# A nanobody against the regulatory protein MunI

Our target is the regulatory protein MunI from Candidatus Roizmanbacteria, possibly just one domain of it: MKYKHTYGRLGKEISRIRKAKDISQDNLAVNCNIDRSYLSEIEEGKANPSLKILCNIADGLNIQISQLFINI

Here is the starting nanobody: QVQLVETGGGLVQAGGSLRLSCVASGGTSGIFIMGWFRQAPGKERDFVAGIIISDGRTYYQDSVKGRFTISRDNAKNTVYLQMNSLKPEDTAVYYCKAIVVDEERGGGVYDVWGRGTLVTVSS

Computed backbone of the complex, before any changes:
Amino acid sequence: MKYKHTYGRLGKEISRIRKAKDISQDNLAVNCNIDRSYLSEIEEGKANPSLKILCNIADGLNIQISQLFINI
Amino acid sequence: QVQLVETGGGLVQAGGSLRLSCVASGGTSGIFIMGWFRQAPGKERDFVAGIIISDGRTYYQDSVKGRFTISRDNAKNTVYLQMNSLKPEDTAVYYCKAIVVDEERGGGVYDVWGRGTLVTVSS
């Protein structure tokens, strides 16, 4: 399924950027109004978040949404 | 399904220019981002340039800034890569990529790749 590869790469990129900015999963999850467990699943590529949720995550990371797709 | 076809590749001398085209067809209304990647022999596929379809914002790999320009013709569902001041290290197969929003699956996203077009820059 084409979606599983996309979300695997997206999750890795979200995790990489979050860690590079020294943002905890707890803090990012609060800023995005999602459960920490859901954010963990997203970062592990186990979730299939909508573009709306991905945009909220990008906002919480203070990046442009396009930066999530640069390395995938 | 969205399909992407690249054209415009070829052989060019160092310092020269080429313009690549990527034509999108199929369910193109869901395309959110289009971009270009390249793969040199023996290397991984690397990002080159991208454009956000809704607002036209562009972004580039550092090594091509000032030399390459990505643009879009909304009416033709086509994205261009204008490549100027070409160097032998730009030699690669160039791939078009689209990020597509799937409204039927709750707004999830997926990517689509073209088949690639070869660019060879001779010294």

On the target, the site combines helical residues T6, Y7, L10, L51, L54, I65, S66, F69 and I70 with loop residues K2, Y3, N48, P49, S50 and I72. Both chains are numbered sequentially, without an antibody scheme.

Every structure and every change in binding you will meet is a prediction, not a measurement. We compare each variant with its parent, the best design up to that point.

## K97Y and R105F

We begin in CDR3, with K to Y at position 97 and R to F at position 105. Computed binding goes down. In the parent, K97 hydrogen-bonds to the backbone of target I72, and R105 rests against target Y3. The aromatic pair yields no reliable pose, so we cannot assign blame.

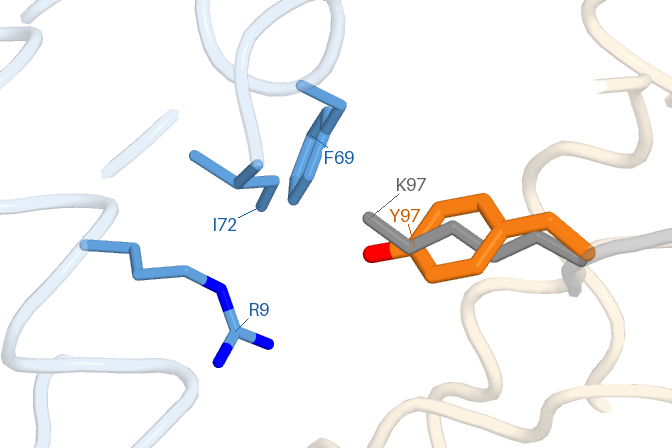
K97Y overlaid on the parent's pose near target R9, F69 and I72, with the old side chain gray, the new one orange and target residues blue. Each close-up shows one of several predicted models, with close polar atoms joined by dashes; some don't hold up in repeat predictions, and the text doesn't count them.

## R105E and G108Q

Now take R to E at position 105 and G to Q at position 108. The pair is computed to be favorable and becomes the parent. Glycine only grazed the target, whereas Q108 lies against target Y3, Y7 and N48 and hydrogen-bonds to N48. E105 nearly leaves target Y3. Elsewhere, binder D102 gains a salt bridge to target K2, and binder D111 a backbone hydrogen bond to target T6. Added contact and a more acidic loop beside a lysine could both help.

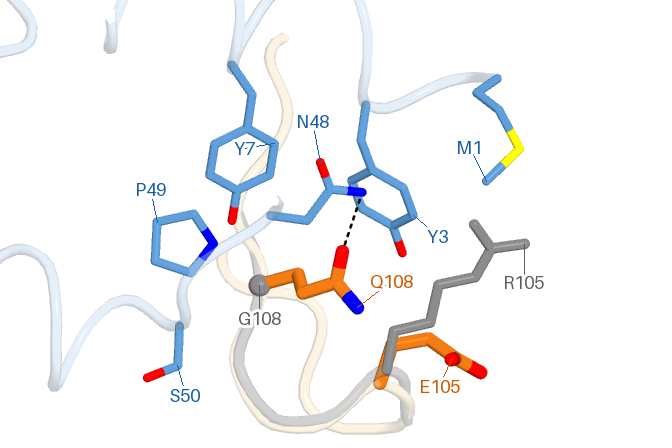
G108Q and R105E near target Y3, Y7 and N48.

## G30S and Q108G

With G to S at position 30 and Q to G at position 108, computed binding falls. Position 30, in CDR1, makes no lasting contact either way. Glycine at 108 gives up the hydrogen bond to target N48 and only brushes target Y3 and P49, making it the likelier cause.

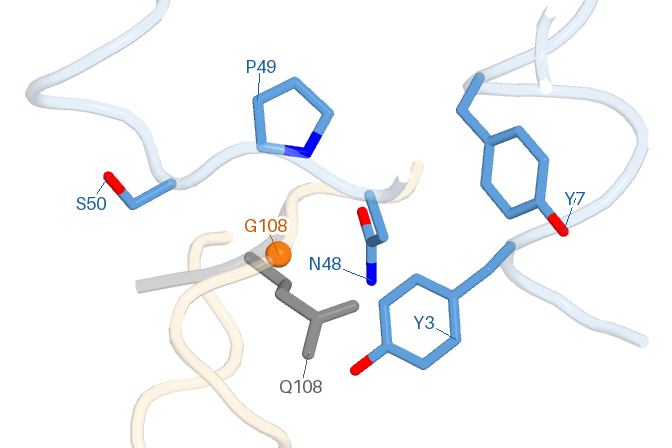
Q108G near target Y3, Y7 and N48.

## K97V and V101F

K to V at position 97 and V to F at position 101 are computed to be strongly unfavorable. No dependable pose emerges. Valine cannot reproduce the lysine's hydrogen bond to target I72, and phenylalanine may be too bulky where V101 met target L51.

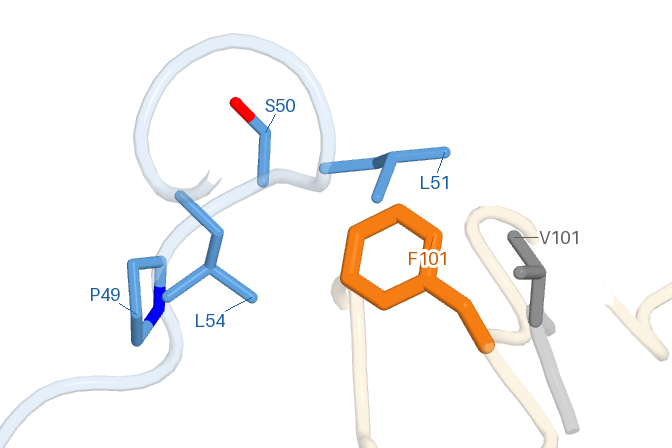
V101F near target L51 and L54.

## I99S and V109T

Next come I to S at position 99 and V to T at position 109. Computed binding drops sharply, and the pose is uncertain. I99 touched target F69, while V109 sat against target Y7, L51 and F69. Bringing hydroxyls to this oily surface plausibly costs water contacts without offering replacements.

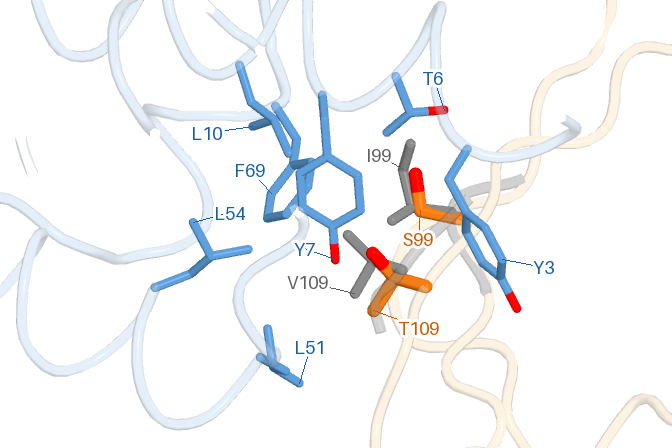
V109T and I99S overlaid on the parent's pose near target Y7, L51 and F69.

## D102W and G107F

For D to W at position 102 with G to F at position 107, computed binding goes far down. The variant cannot be placed reliably. Tryptophan lacks the charge that paired D102 with target K2, and a ring at 107 may obstruct the backbone hydrogen bond between glycine and target L51.

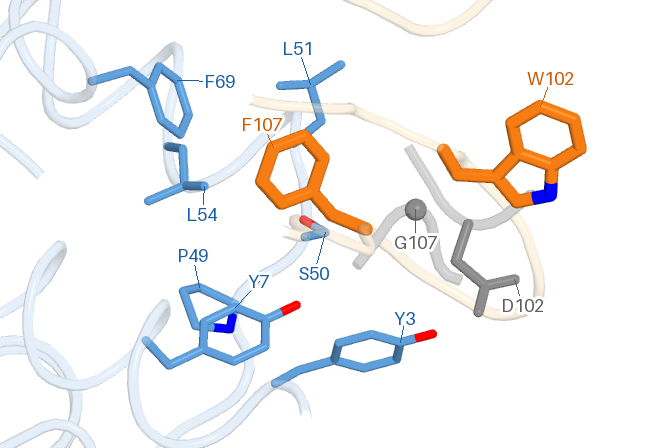
G107F and D102W near target Y3, Y7 and L51.

## V101I and D111E

V to I at position 101 and D to E at position 111 are together computed to be unfavorable. I101 still meets target L51. E111 keeps the backbone hydrogen bond to target T6 and trades the side-chain one for a salt bridge to target R9. These contacts alone don't explain the decline.

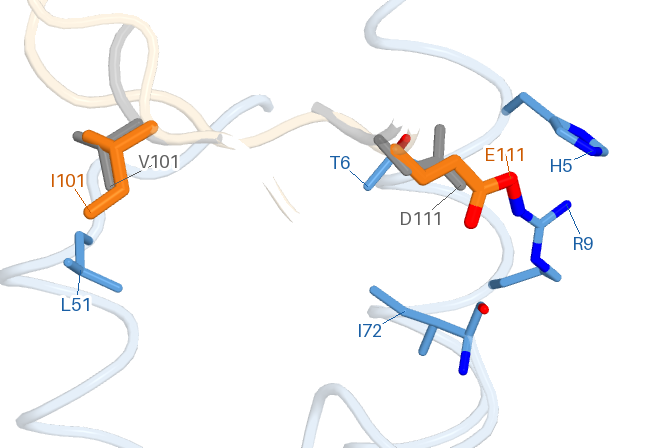
D111E and V101I near target T6, R9 and L51.

## D111E

On its own, D to E at position 111 leaves computed binding about level, and the parent stays. The salt bridge to target R9 forms again, without net benefit. That points to I101 in the previous variant, perhaps because space beside target L51 is tight.

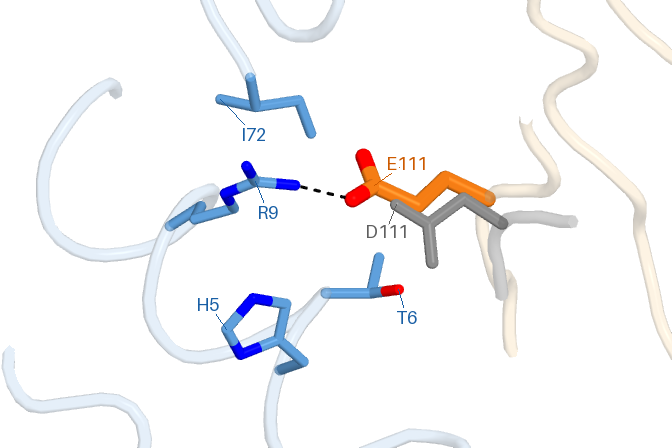
D111E near target T6 and R9.

## I33V

In CDR1, I to V at position 33 is computed to be roughly neutral and is not kept. Isoleucine leaned on target S66 and F69; valine only skims target F69 and I70. New contacts from framework F37 and F47 to target N71 may compensate.

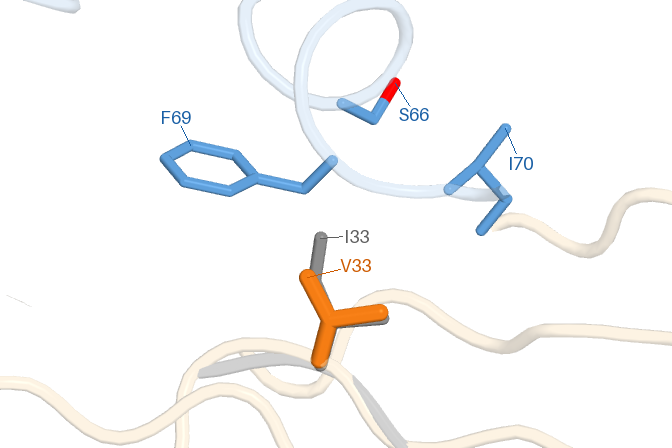
I33V near target S66, F69 and I70.

## I99V

Shortening I to V at position 99 hardly moves computed binding, so we keep isoleucine. Valine still reaches target F69, which seems sufficient, although binder D111 loses a hydrogen bond to target T6.

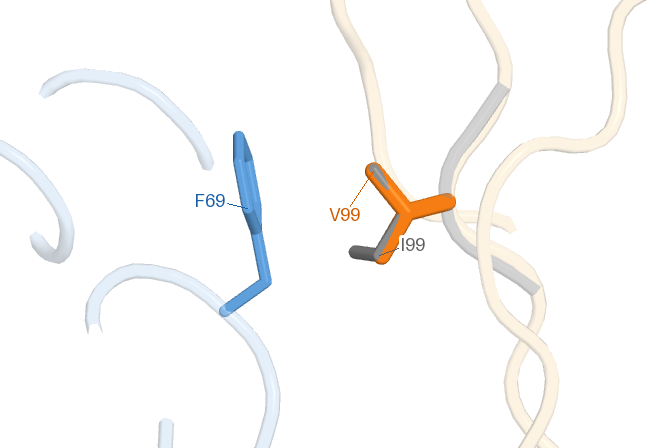
I99V beside target F69.

## S54A and R57L

In CDR2 we have S to A at position 54 and R to L at position 57. Computed binding goes up, giving us a new parent. Position 54 has no stable contact before or after, and L57 loses the arginine's hydrogen bond to target Q64. Binder I52 also leaves target S66, and binder Y59 loses hydrogen bonds to target Q64 and S66. The contacts don't account for this gain.

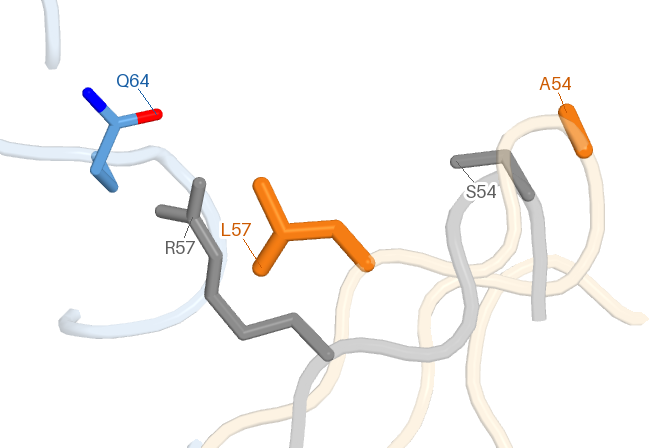
R57L and S54A, with target Q64.

## F32V and D102I

F to V at position 32 with D to I at position 102 is computed to be very unfavorable. No trustworthy pose results. Valine probably cannot span target L51, I65 and F69 as F32 did, and isoleucine cannot supply the aspartate's hydrogen bond to target Y3.

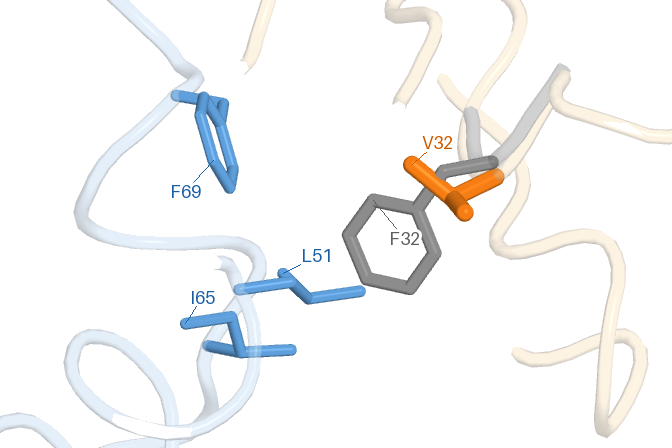
F32V near target L51, I65 and F69.

## Q108P and V109L

Consider Q to P at position 108 and V to L at position 109. Computed binding falls steeply. Proline stays against target Y3 and Y7 but loses target N48, and may strain the loop. L109 retains its hold on target Y7 while exchanging target L51 for F69. Either substitution could be responsible.

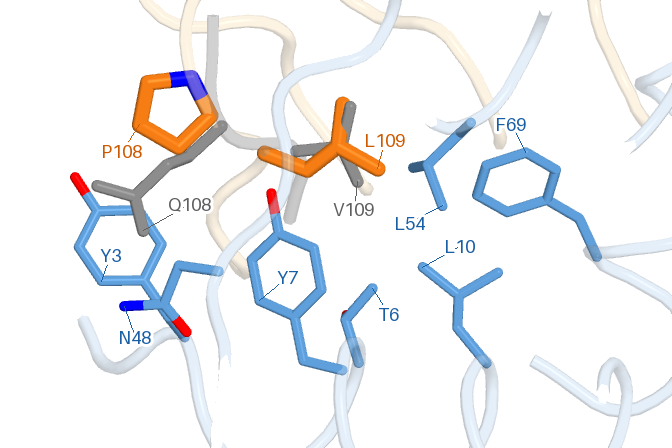
V109L and Q108P near target Y7, N48 and F69.

## V109W

V to W at position 109 is computed to be unfavorable. Tryptophan leaves target L51 but reaches target T6, L10, L54, F69 and I72, and hydrogen-bonds to the backbone of target P49. Meanwhile, binder D102 and Q108 lose target Y3. The large ring seems to win contacts at its neighbors' expense.

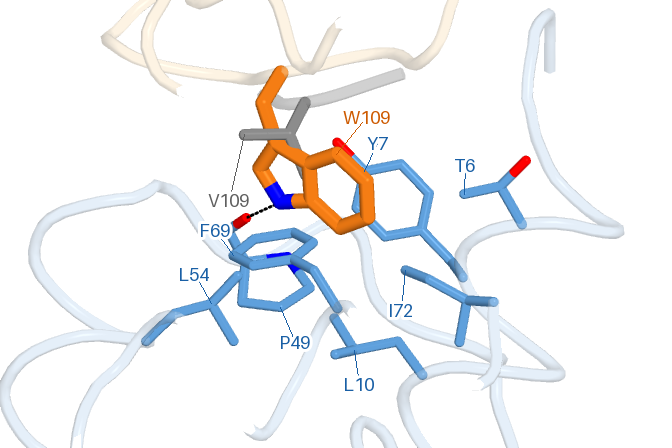
V109W near target Y7, L10, P49 and F69.

## Y110F

With Y to F at position 110, computed binding is essentially unchanged, and the parent stands. Both rings lie against target K2 and Y3, suggesting that the hydroxyl contributes little.

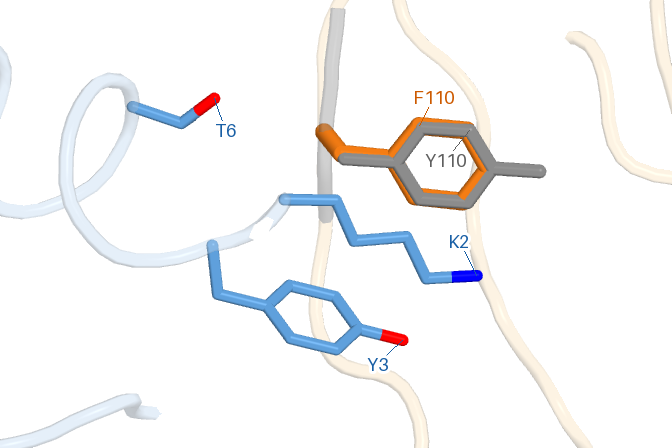
Y110F near target K2 and Y3.

## F32L and Q108K

F to L at position 32 and Q to K at position 108 send computed binding far down. We get no reliable pose. Leucine may cover target L51, I65 and F69 less well, and lysine replaces the amide that bonded to target N48 with a positive charge.

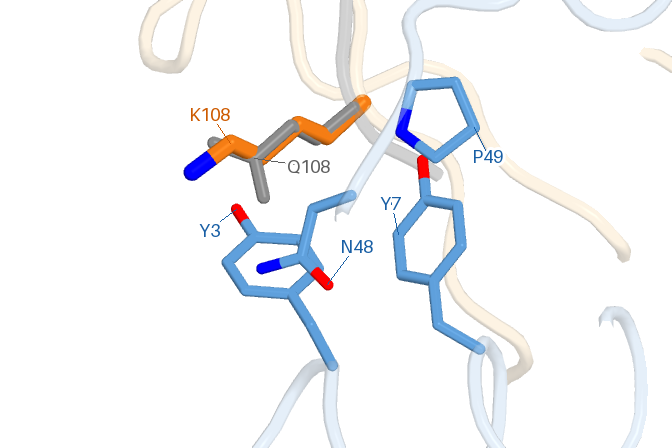
Q108K near target Y3, Y7 and N48.

## F32Y

F to Y at position 32 is computed to be unfavorable. The ring keeps target L51 and I65 but loses target F69. An added hydroxyl probably suits this hydrophobic patch poorly.

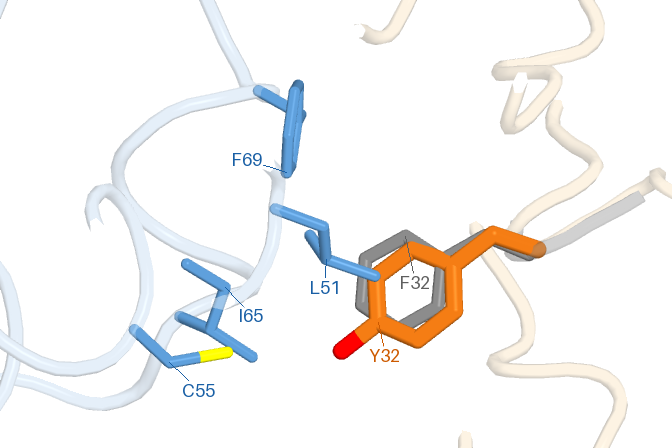
F32Y near target L51, I65 and F69.

## D111L

For D to L at position 111, computed binding rises sharply, and this becomes the parent. Aspartate hydrogen-bonded to target T6; leucine instead nestles against target T6 and I72. Binder I33 gains contact with target S66, and binder K97 bonds to the backbone of target F69. Binder E105 meets target K2 as binder Y110 leaves it. Since glutamate was neutral here, the spot appears to reward hydrophobic contact over charge.

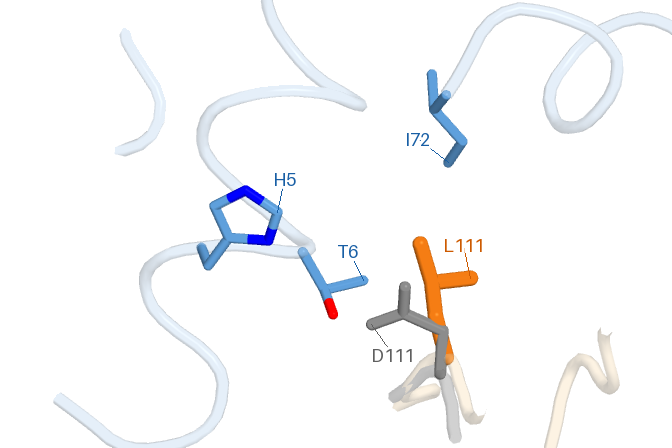
D111L near target T6 and I72.

## V109F

V to F at position 109 is computed to be unfavorable. The ring keeps target L51 and adds side-chain contact with target Y7 and L54. However, the hydrogen bonds from binder G107 to target L51 and binder Q108 to target N48 disappear. As with tryptophan, bulk seems to unsettle the loop.

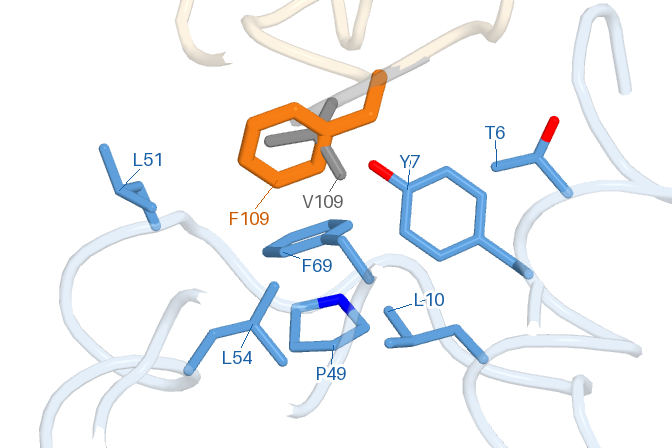
V109F near target Y7, L51 and L54.

## What this target wants

The best design carries S54A, R57L, R105E, G108Q and D111L. It has a confidently modelled interface and far higher computed binding than the start: QVQLVETGGGLVQAGGSLRLSCVASGGTSGIFIMGWFRQAPGKERDFVAGIIIADGLTYYQDSVKGRFTISRDNAKNTVYLQMNSLKPEDTAVYYCKAIVVDEEEGGQVYLVWGRGTLVTVSS

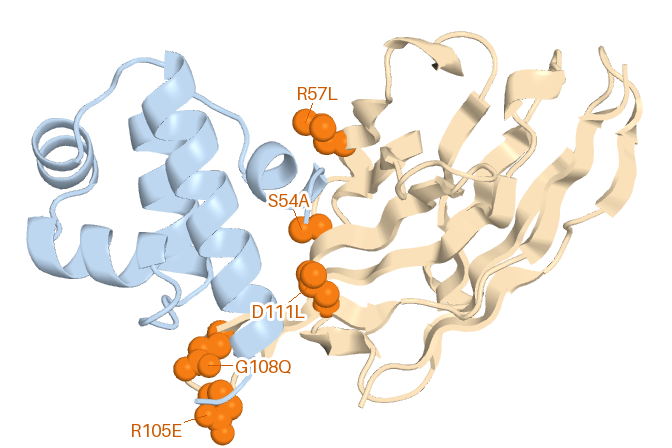
The whole final complex, with the target pale blue, the binder pale orange and side chains that differ from the start as orange spheres.

The predictions favor hydrophobic side chains of the proper size. Those are binder F32 against target L51 and I65, valine at 101 and 109 against target L51, isoleucine or valine at 33 and 99 near target F69, and leucine at 111 against target T6 and I72. Position 110 accepts phenylalanine or tyrosine beside target Y3.

The favored design adds polar anchors, though these were only changed in pairs. Binder Q108 bonds to target N48, binder K97 to the backbone of target F69 and I72, and binder G107 to the backbone of target L51. Acidic binder residues 102 and 105 pair with target K2. The CDR2 substitutions help together for reasons that remain unclear.

The predictions argue against large rings at 109, a hydroxyl at 32 and, probably, extra bulk at 101. Added contacts appear to be a poor bargain when they cost CDR3 its neighboring hydrogen bonds.